# Shaping a nanobody against ZapA

The surface this nanobody covers is a helical face of the cell division protein ZapA from a Hyphomicrobiaceae bacterium. It combines a hydrophobic patch with charged side chains, most of them acidic.

Target sequence: MIFRSMGQVSVTLNSRSYRLACEDGEEARLVELATHVKERVDALTTEFGQVGDERLLLMAALLIADELWDTREALEVQIEEATEMLRQLTEPDAPASEDDKSSGEAAKTA

Starting nanobody: EVQLVESGGGVVQPGGSLRLSCVASRIIFGSNAMAWYRQTPGNQRDWLATILGRVLKRYADSVKGRFTVSRDNAKNTVYLQMNSLRPEDTALYYCRDKKNGYWGQGTLVTVSS

Backbone model:
């Protein structure tokens, strides 16, 4: 059987079922990912109604992309904070330096 | 237990502007549709605007073009920018987490004639 090492997950999005093949041991991860997509499709259906499966999936992808951007911006902030903290631990009472305020120049809001 | 706290209400002249804020005590993700409502005495709460993510927005006809909903997920905050205010906009304004059904306690907006 050429698929003996293949797993399968069934996912329901907007009342339509999809079967997805995966490698054995990857089923739980695939279910988790599909659940995140389903949550967004459900929210979109509630707020915008039935606008068509392709449009719903496009909008869900846009929500996920938006969340990715938010996460990347939050990570950049955490990296800046950790870097400053490390500098303070490795330097005795240095005068406040004129660090570049590039985050303010970007003026990007999440 | 999630608490929503509205602020930014006050007294403003007709034609003026106000920006309302709604801060959540816990993380609100893009899958949570957040909405603004308002209520006048003796009436039910009227839906005004919904935001899902940062860019998917819907508005009631009565405020379209004058009000803008937005959110800053890093601050767990949803905003309502209200421009060209009219005396008819005088109301108690509520924010709502539509996924979980939570309401804030409201912030009062008075547009003096």
């Amino acid at each position: 059987m050429i698929f003996r090492s293949m797993g399968q997950v069934s996912v329901t999005l907007n009342s339509r079922s999809y079967r997805l093949a995966c490698e054995d041991g990857e089923e739980a991860r695939l279910v988790e990912l599909a659940t995140h997509v389903k949550e967004r499709v459900d929210a979109l259906t509630t707020e915008f109604g039935q606008v068509g499966d392709e449009r719903l999936l496009l909008m869900a992808a846009l929500l996920i992309a938006d969340e990715l951007w938010d996460t990347r911006e939050a990570l950049e902030v955490q990296i800046e904070e950790a870097t400053e903290m490390l500098r303070q631990l490795t330097e005795p009472d240095a005068p406040a330096s004129e660090d570049d305020k590039s985050s303010g120049e970007a003026a990007k809001t999440a | 237990e999630v608490q929503l706290v509205e602020s930014g209400g006050g007294v403003v002249q007709p034609g003026g502007s106000l920006r309302l804020s709604c801060v959540a005590s816990r993380i609100i993700f893009g899958s949570n549709a957040m909405a603004w409502y308002r209520q006048t005495p003796g009436n039910q709460r009227d839906w005004l605007a919904t935001i899902l993510g940062r860019v998917l927005k819907r508005y009631a006809d009565s405020v379209k073009g004058r009000f803008t909903v937005s959110r800053d997920n890093a601050k767990n905050t949803v905003y309502l920018q209200m421009n060209s205010l009219r005396p008819e906009d005088t109301a108690l304004y509520y924010c709502r987490d539509k996924k979980n059904g939570y309401w804030g306690q409201g912030t009062l907006v008075t547009v003096s004639s």

All structures and binding effects here come from computing and scoring models, with nothing measured. Numbering runs sequentially along each chain rather than by an antibody scheme. Each candidate makes changes to the current lead, initially the starting nanobody, and is compared with it.

## Candidate 1

T50L/L56I/K57R/R58L alters CDR2. T50 touches target E47, L56 meets target F48 and L63, K57 grazes F48, and R58 lies against F48 while forming a salt bridge and backbone hydrogen bond with E47.

The candidate is inferior by the score and is dropped. No reliable pose emerges, though leucine cannot supply R58's polar bonds, which may contribute.

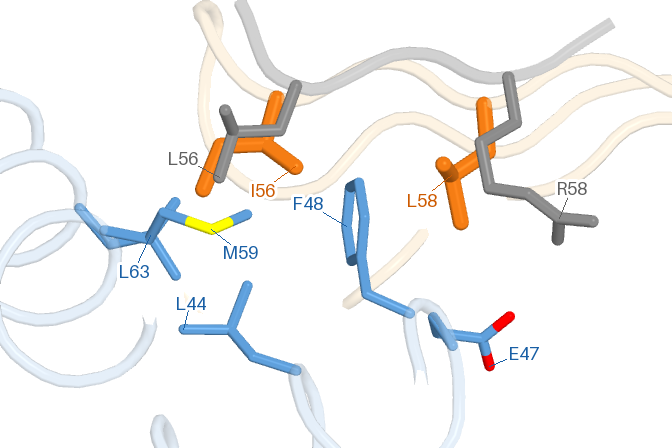
L56I and R58L near target E47, F48 and L63, with old side chains gray, new ones orange and target residues blue. Only one of the repeated predictions is pictured each time, with dashes for its possible hydrogen bonds; the text follows the consensus of the predictions, so the two can differ.

## Candidate 2

S31W/L52V enlarges a CDR1 serine touching target R40 and trims a CDR2 leucine contacting target A43, L44 and L63.

The pair is predicted to boost binding and becomes the current lead. W31 spreads across target E39, R40 and E67, while V52 meets L44, E47 and L63. The indole's broad coverage plausibly outweighs a lost hydrogen bond from binder R54 to the D66 backbone, but neither change is tested alone.

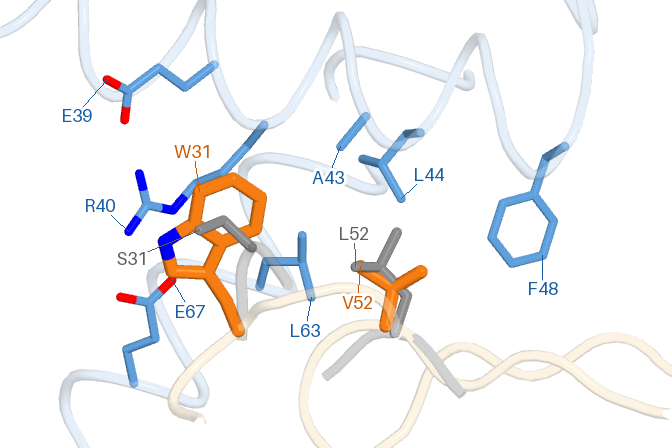
L52V and S31W beside target R40, L44, L63 and E67.

## Candidate 3

In R54E/L56A/R58F, R54 starts out salt-bridged to target D66 and D70, L56 contacts target F48, M59 and L63, and R58 bonds to the target's E47 backbone.

Predicted binding diminishes sharply, and the lead stands. The pose is uncertain, but glutamate would likely repel the aspartates, and alanine would leave hydrophobic surface uncovered.

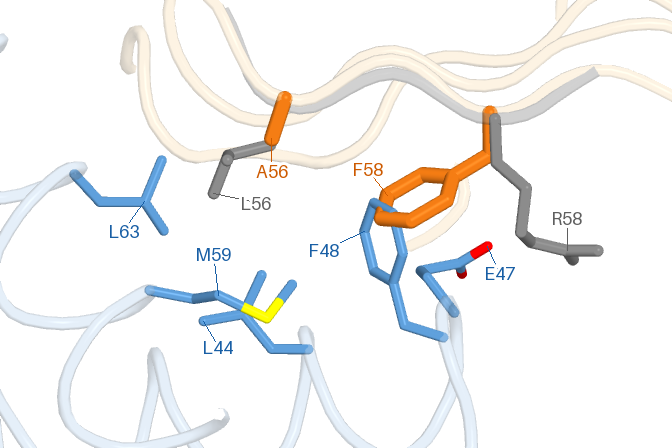
L56A and R58F overlaid on the earlier pose, near target E47, F48 and M59.

## Candidate 4

R54Y/L56E replaces the arginine paired with target D66 and D70 and the leucine covering target F48, M59 and L63.

By the score it is far inferior, so neither change stays. Without a dependable pose, the likely costs are lost salt bridges and a charge pushed into hydrophobic surroundings.

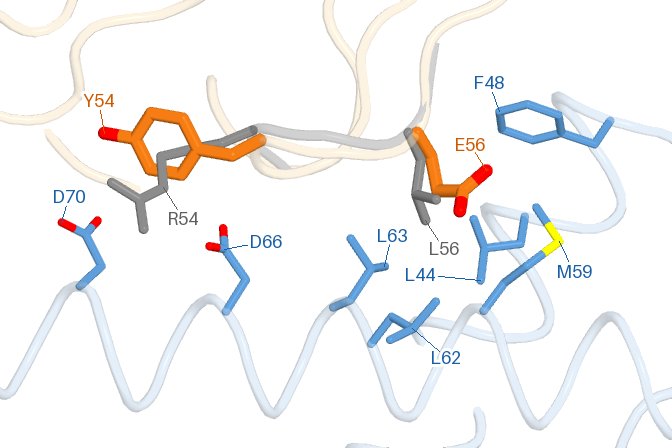
L56E and R54Y overlaid on the earlier pose, near target F48, L63, D66 and D70.

## Candidate 5

T50A/G53I/R54I changes T50, against target E47; G53, which brushes target L63; and R54, the partner of target D66 and D70.

This set is predicted to diminish binding greatly and is discarded. The model cannot place it with confidence. Isoleucine cannot pair with acids and may also strain the loop where glycine sits.

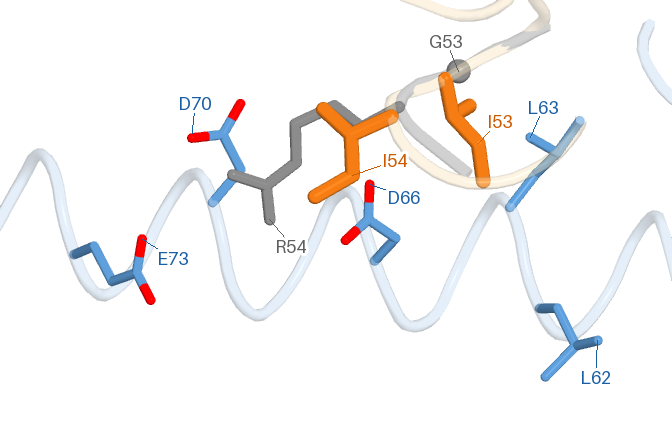
R54I and G53I overlaid on the earlier pose, near target L63, D66 and D70.

## Candidate 6

W31S/A33P/V52I/K98R spans all three CDRs. W31 covers target E39, R40 and E67, and V52 meets target L44, E47 and L63. A33 touches E47, and K98 in CDR3 forms a salt bridge with it.

The result is inferior by the score and is set aside. P33 adds target A43, I52 adds F48, and R98 keeps the bridge. However, S31 reaches only R40 and binder L56 loses F48, losses that may outweigh the gains.

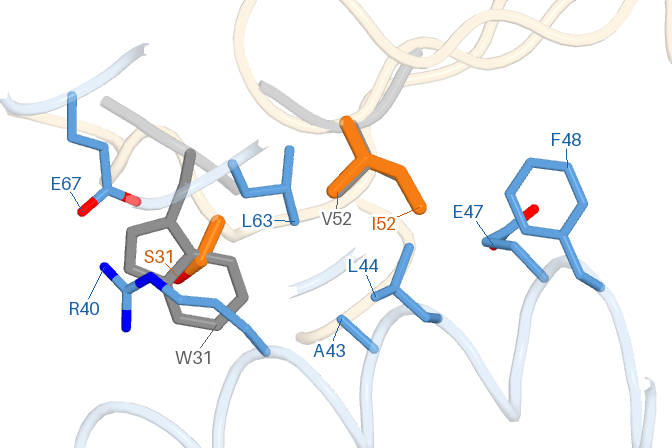
V52I and W31S beside target R40, L44, F48 and E67.

## Candidate 7

T50M/L56V lengthens the residue touching target E47 and shortens the one against target F48, M59 and L63.

A large drop in predicted binding leaves the lead unchanged. No trustworthy pose shows why, though valine may fall short of the hydrophobic patch, or methionine may crowd E47.

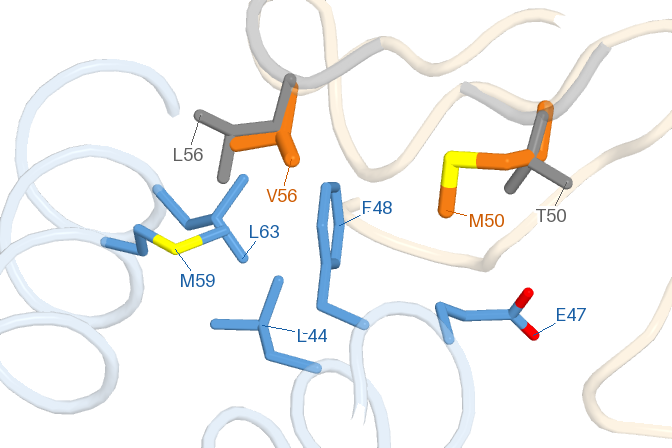
L56V and T50M near target E47, F48, M59 and L63.

## Candidate 8

A33S/V52L changes the alanine beside target E47 and the valine touching target L44, E47 and L63.

It proves inferior by the score and is not kept. S33 hydrogen-bonds to E47, while L52 trades E47 for A43. The contacts offer no clear explanation, but an added hydrogen bond evidently guarantees nothing.

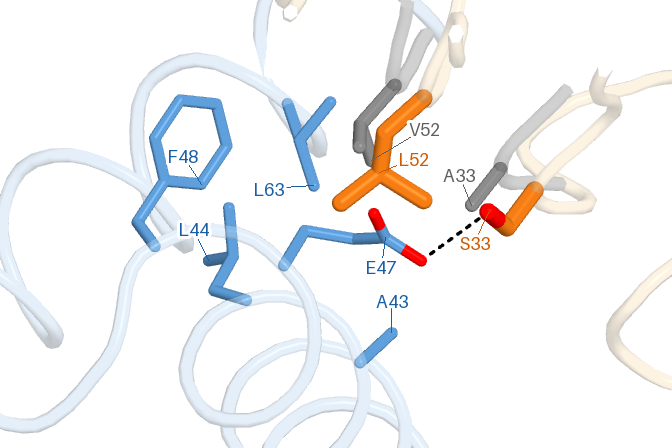
V52L and A33S beside target A43, L44, E47 and L63.

## Candidate 9

V55L/L56F/R58K stays within CDR2. V55 has no lasting contact, L56 meets target F48, M59 and L63, and R58 touches target F48 and bonds to the E47 backbone.

Superior by the score, this becomes the current lead. L55 reaches target L62 and D66, and F56 adds L44 and L62. K58 keeps the backbone bond and gains a salt bridge to E47. Fuller hydrophobic coverage and charge pairing probably share the credit.

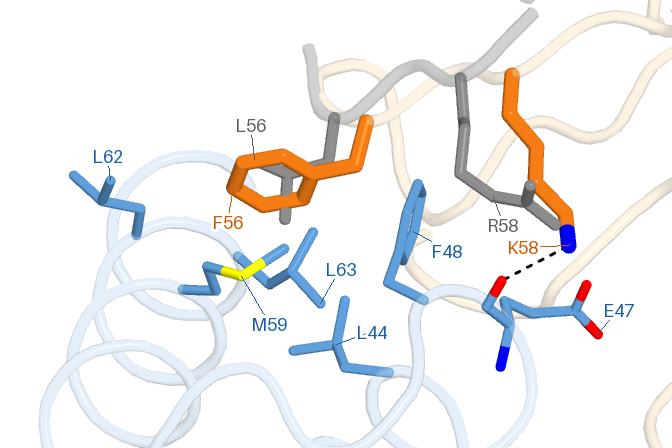
L56F and R58K against target L44, E47, F48 and L62.

## Candidate 10

G30F/T50N/F56Y changes G30, which has no persistent contact; T50, beside target E47; and F56, which covers target L44, F48, M59, L62 and L63.

These changes are predicted to diminish binding and are dropped. F30 reaches target L63, D66 and E67, N50 hydrogen-bonds to E47, and Y56 bonds to the M59 backbone. Yet Y56 loses L62, binder W31 loses E67, and binder K58 loses its salt bridge, so the additions seem to displace useful contacts.

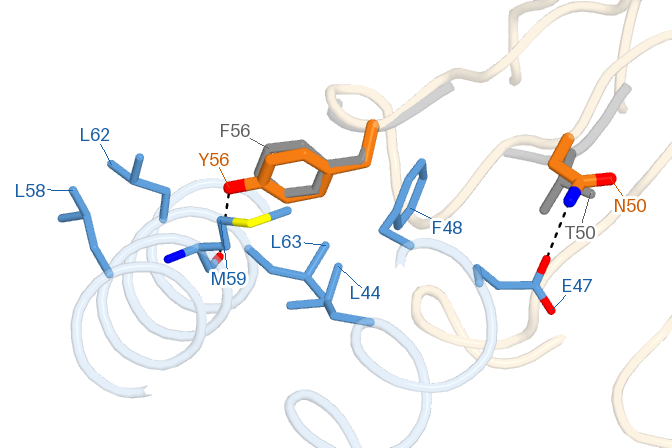
F56Y and T50N near target E47, F48, M59 and L62.

## Candidate 11

In G30D/L55I/F56Y/K98F, G30 again starts free. L55 touches target L62 and D66, F56 fills the hydrophobic patch, and K98 pairs with target E47.

The candidate is far inferior by the score, and the lead holds. D30 finds no partner, I55 trades D66 for L63, and Y56 again exchanges L62 for the M59 backbone bond. F98 only grazes E47, and binder K58's bridge also disappears, so leaving that acid unpaired is a likely cost.

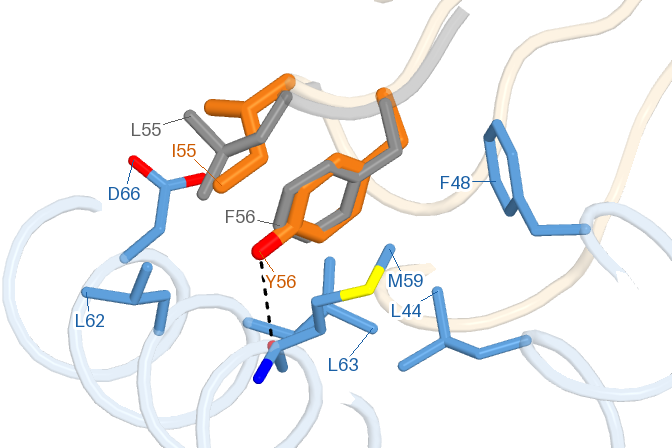
F56Y and L55I near target M59, L62, L63 and D66.

## Candidate 12

W31S/A33P/V52L/F56L changes both W31, now over target E39, R40, A43 and E67, and F56 in the hydrophobic patch. A33 touches target E47, and V52 meets L44 and E47.

Binding is predicted to diminish steeply, so none is retained. S31 keeps only target R40, and L56 only F48 and L63. L52 reaches A43 and L63 but leaves E47, and P33 makes faint contact. Shrinking both aromatics probably uncovers too much surface.

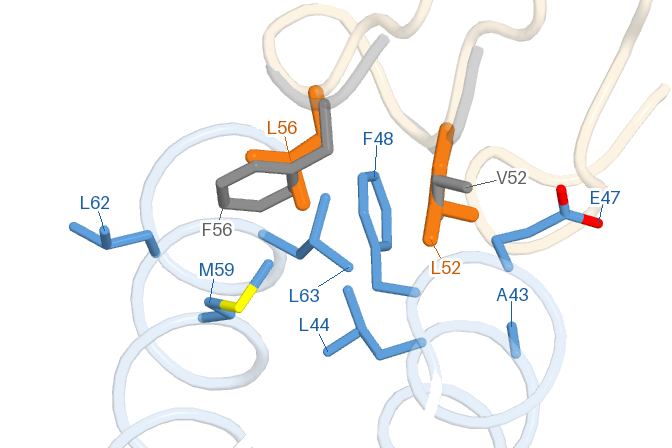
F56L and V52L near target L44, F48, L62 and L63.

## Candidate 13

W31E/V52M/R54N/L55W replaces W31 around target R40, V52 against target L44 and E47, R54 between target D66 and D70, and L55 beside target L62 and D66.

This combination is far inferior by the score and is discarded. E31 bridges to R40 but sits near the like-charged target E39 and E67. N54 merely hydrogen-bonds to D66, and W55 hardly reaches the target. Poorer charge matching likely outweighs M52's added contacts with A43 and F48.

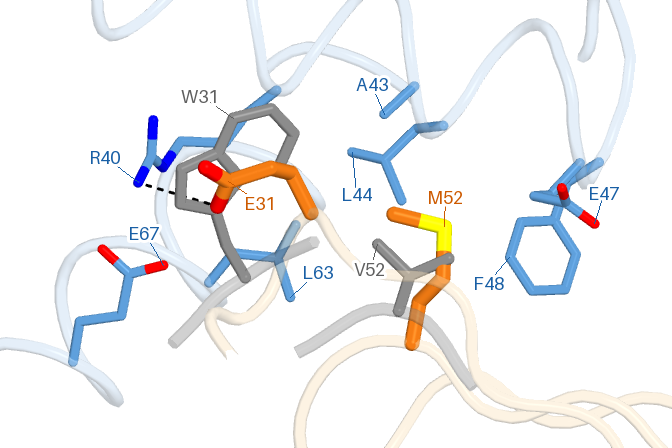
W31E and V52M near target R40, L44, F48 and E67.

## Candidate 14

L55Y/F56I changes the neighbours that share target L62, with L55 also touching D66 and F56 spanning the hydrophobic patch.

The pair is predicted to diminish binding, and the lead remains. Y55 keeps only D66, I56 gives up target L44 and L62, and binder K58 loses its salt bridge. Leaving L62 uncovered plausibly contributes.

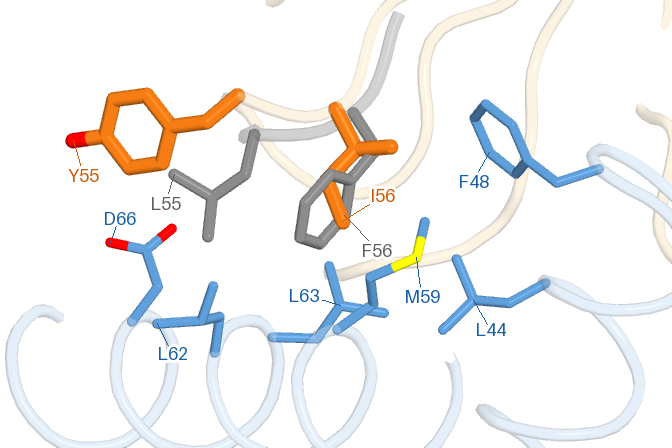
F56I and L55Y near target L44, L62 and D66.

## Candidate 15

W31R/R54N/F56M/K58M replaces W31 over target R40, F56 in the hydrophobic patch, R54 paired with target D66 and D70, and K58 paired with target E47.

The score marks it as far inferior, and it goes no further. Its placement is unresolved, but removing both aromatics and both acid partners could account for the fall.

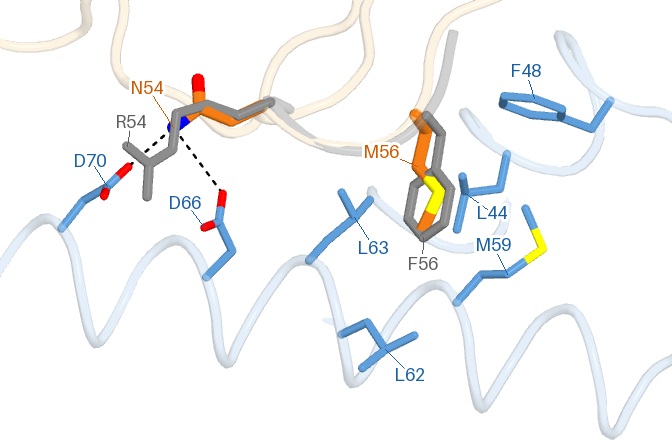
F56M and R54N near target F48, L62, D66 and D70.

## Candidate 16

G30L/V52H/R54F/F56Y changes the unengaged G30, V52 against target L44 and E47, R54 at the target's aspartates, and F56 in the hydrophobic patch.

Predicted binding is greatly diminished, so the lead stays. No convincing pose forms. Losing R54's charge is a recurring suspect, and polar histidine may suit L44 poorly.

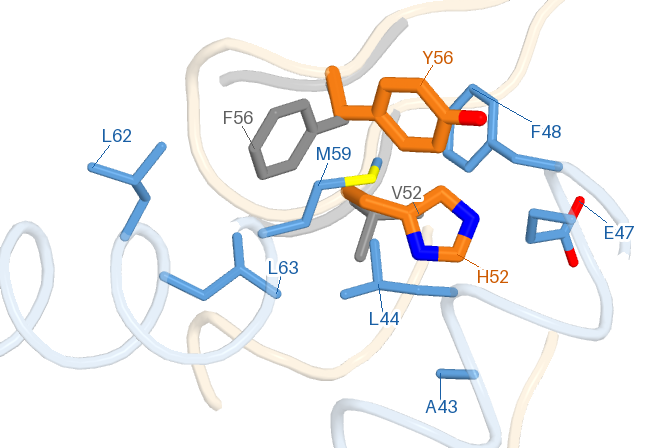
F56Y and V52H overlaid on the earlier pose, near target L44, F48 and L63.

## Candidate 17

L55V/F56Y shortens the leucine touching target L62 and D66 and adds a hydroxyl to the ring in the hydrophobic patch.

This is inferior by the score and is not adopted. V55 loses steady contact, and Y56 again bonds to the target's M59 backbone while losing L62. The hydrogen bond apparently cannot repay the lost packing.

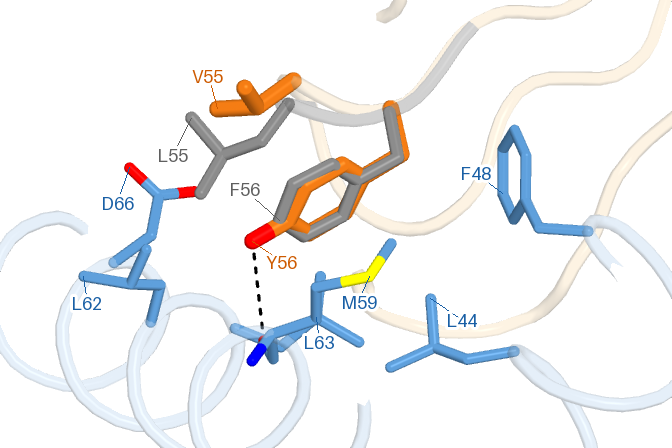
F56Y and L55V near target M59, L62 and D66.

## Candidate 18

G30S/N32I/A33P/K98R changes G30 and N32, neither in regular contact, along with A33 against target E47 and K98, which is salt-bridged to it.

The set is predicted to boost binding and becomes the current lead. S30 hydrogen-bonds to target E67, P33 adds A43, R98 keeps the bridge, and I32 stays off the target. Binder W31 loses E67, and binder K58 loses its bridge. The new bond and a stiffer CDR1 may help, but A33P/K98R also appears in candidate 6, so its value is unclear.

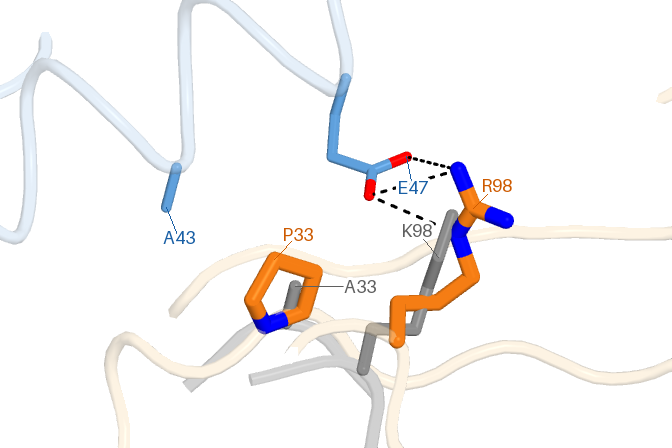
A33P and K98R beside target A43 and E47.

## Candidate 19

T50V/V52A/G53Q/R54K alters T50 beside target E47, V52 against target L44, E47 and F48, G53 skimming target L63, and R54 at target D66 and D70.

It is inferior by the score, leaving the lead in place. V50 still touches E47, K54 keeps the salt bridges, and Q53 hydrogen-bonds to both aspartates. However, A52 makes only glancing contact, binder F56 loses L44, and binder S30 loses its bond. Thinner hydrophobic packing is a likely cost.

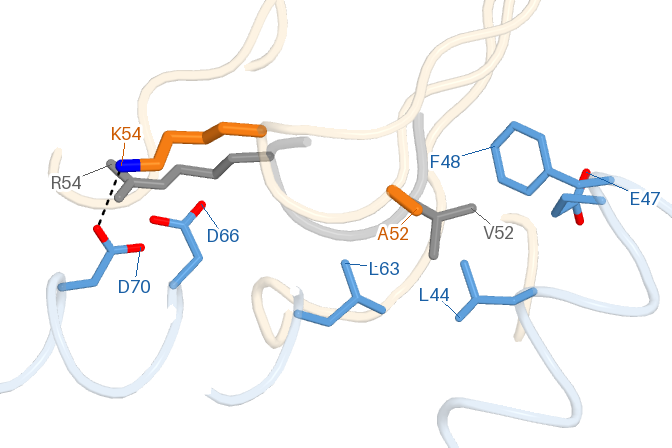
V52A and R54K near target L44, F48, D66 and D70.

## What this target wants from a binder

The best design is candidate 18, which carries forward candidates 2 and 9. It is far superior to the start by the score, and its modelled interface is moderately confident.

Final nanobody: EVQLVESGGGVVQPGGSLRLSCVASRIIFSWIPMAWYRQTPGNQRDWLATIVGRLFKKYADSVKGRFTVSRDNAKNTVYLQMNSLRPEDTALYYCRDRKNGYWGQGTLVTVSS

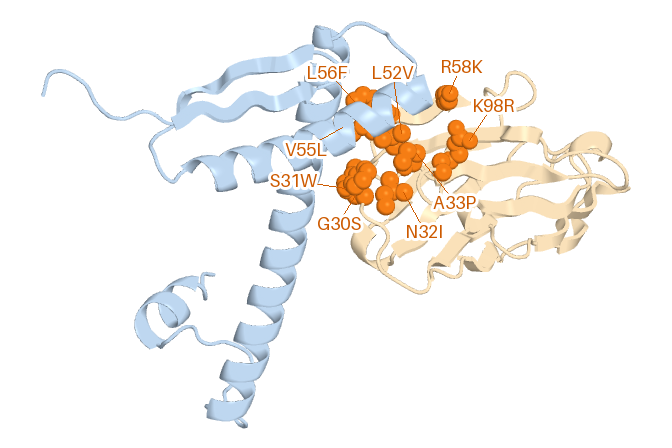
The whole final complex, with the target pale blue, the binder pale orange and side chains differing from the start as orange spheres.

The predictions favor filling the target's L44, F48, M59, L62 and L63 patch with phenylalanine at binder position 56, supported by compact valine at 52 and leucine at 55. In CDR1, they favor broad tryptophan at 31 over target E39, R40 and A43, in the company of S30 bonding to target E67 and P33 against A43 and E47.

Around the patch, they favor positive partners for the acids. Binder R54 pairs with target D66 and D70, helped by a hydrogen bond from framework N73 to D70. Binder R98 pairs with target E47, while K58 bonds to its backbone and T50 rests against it.

They disfavor removing those positive charges, placing acids near the target's own, shrinking the aromatics, and trading hydrophobic coverage for a hydrogen bond, as with Y56. Because every candidate combines changes, each single-position preference remains an inference.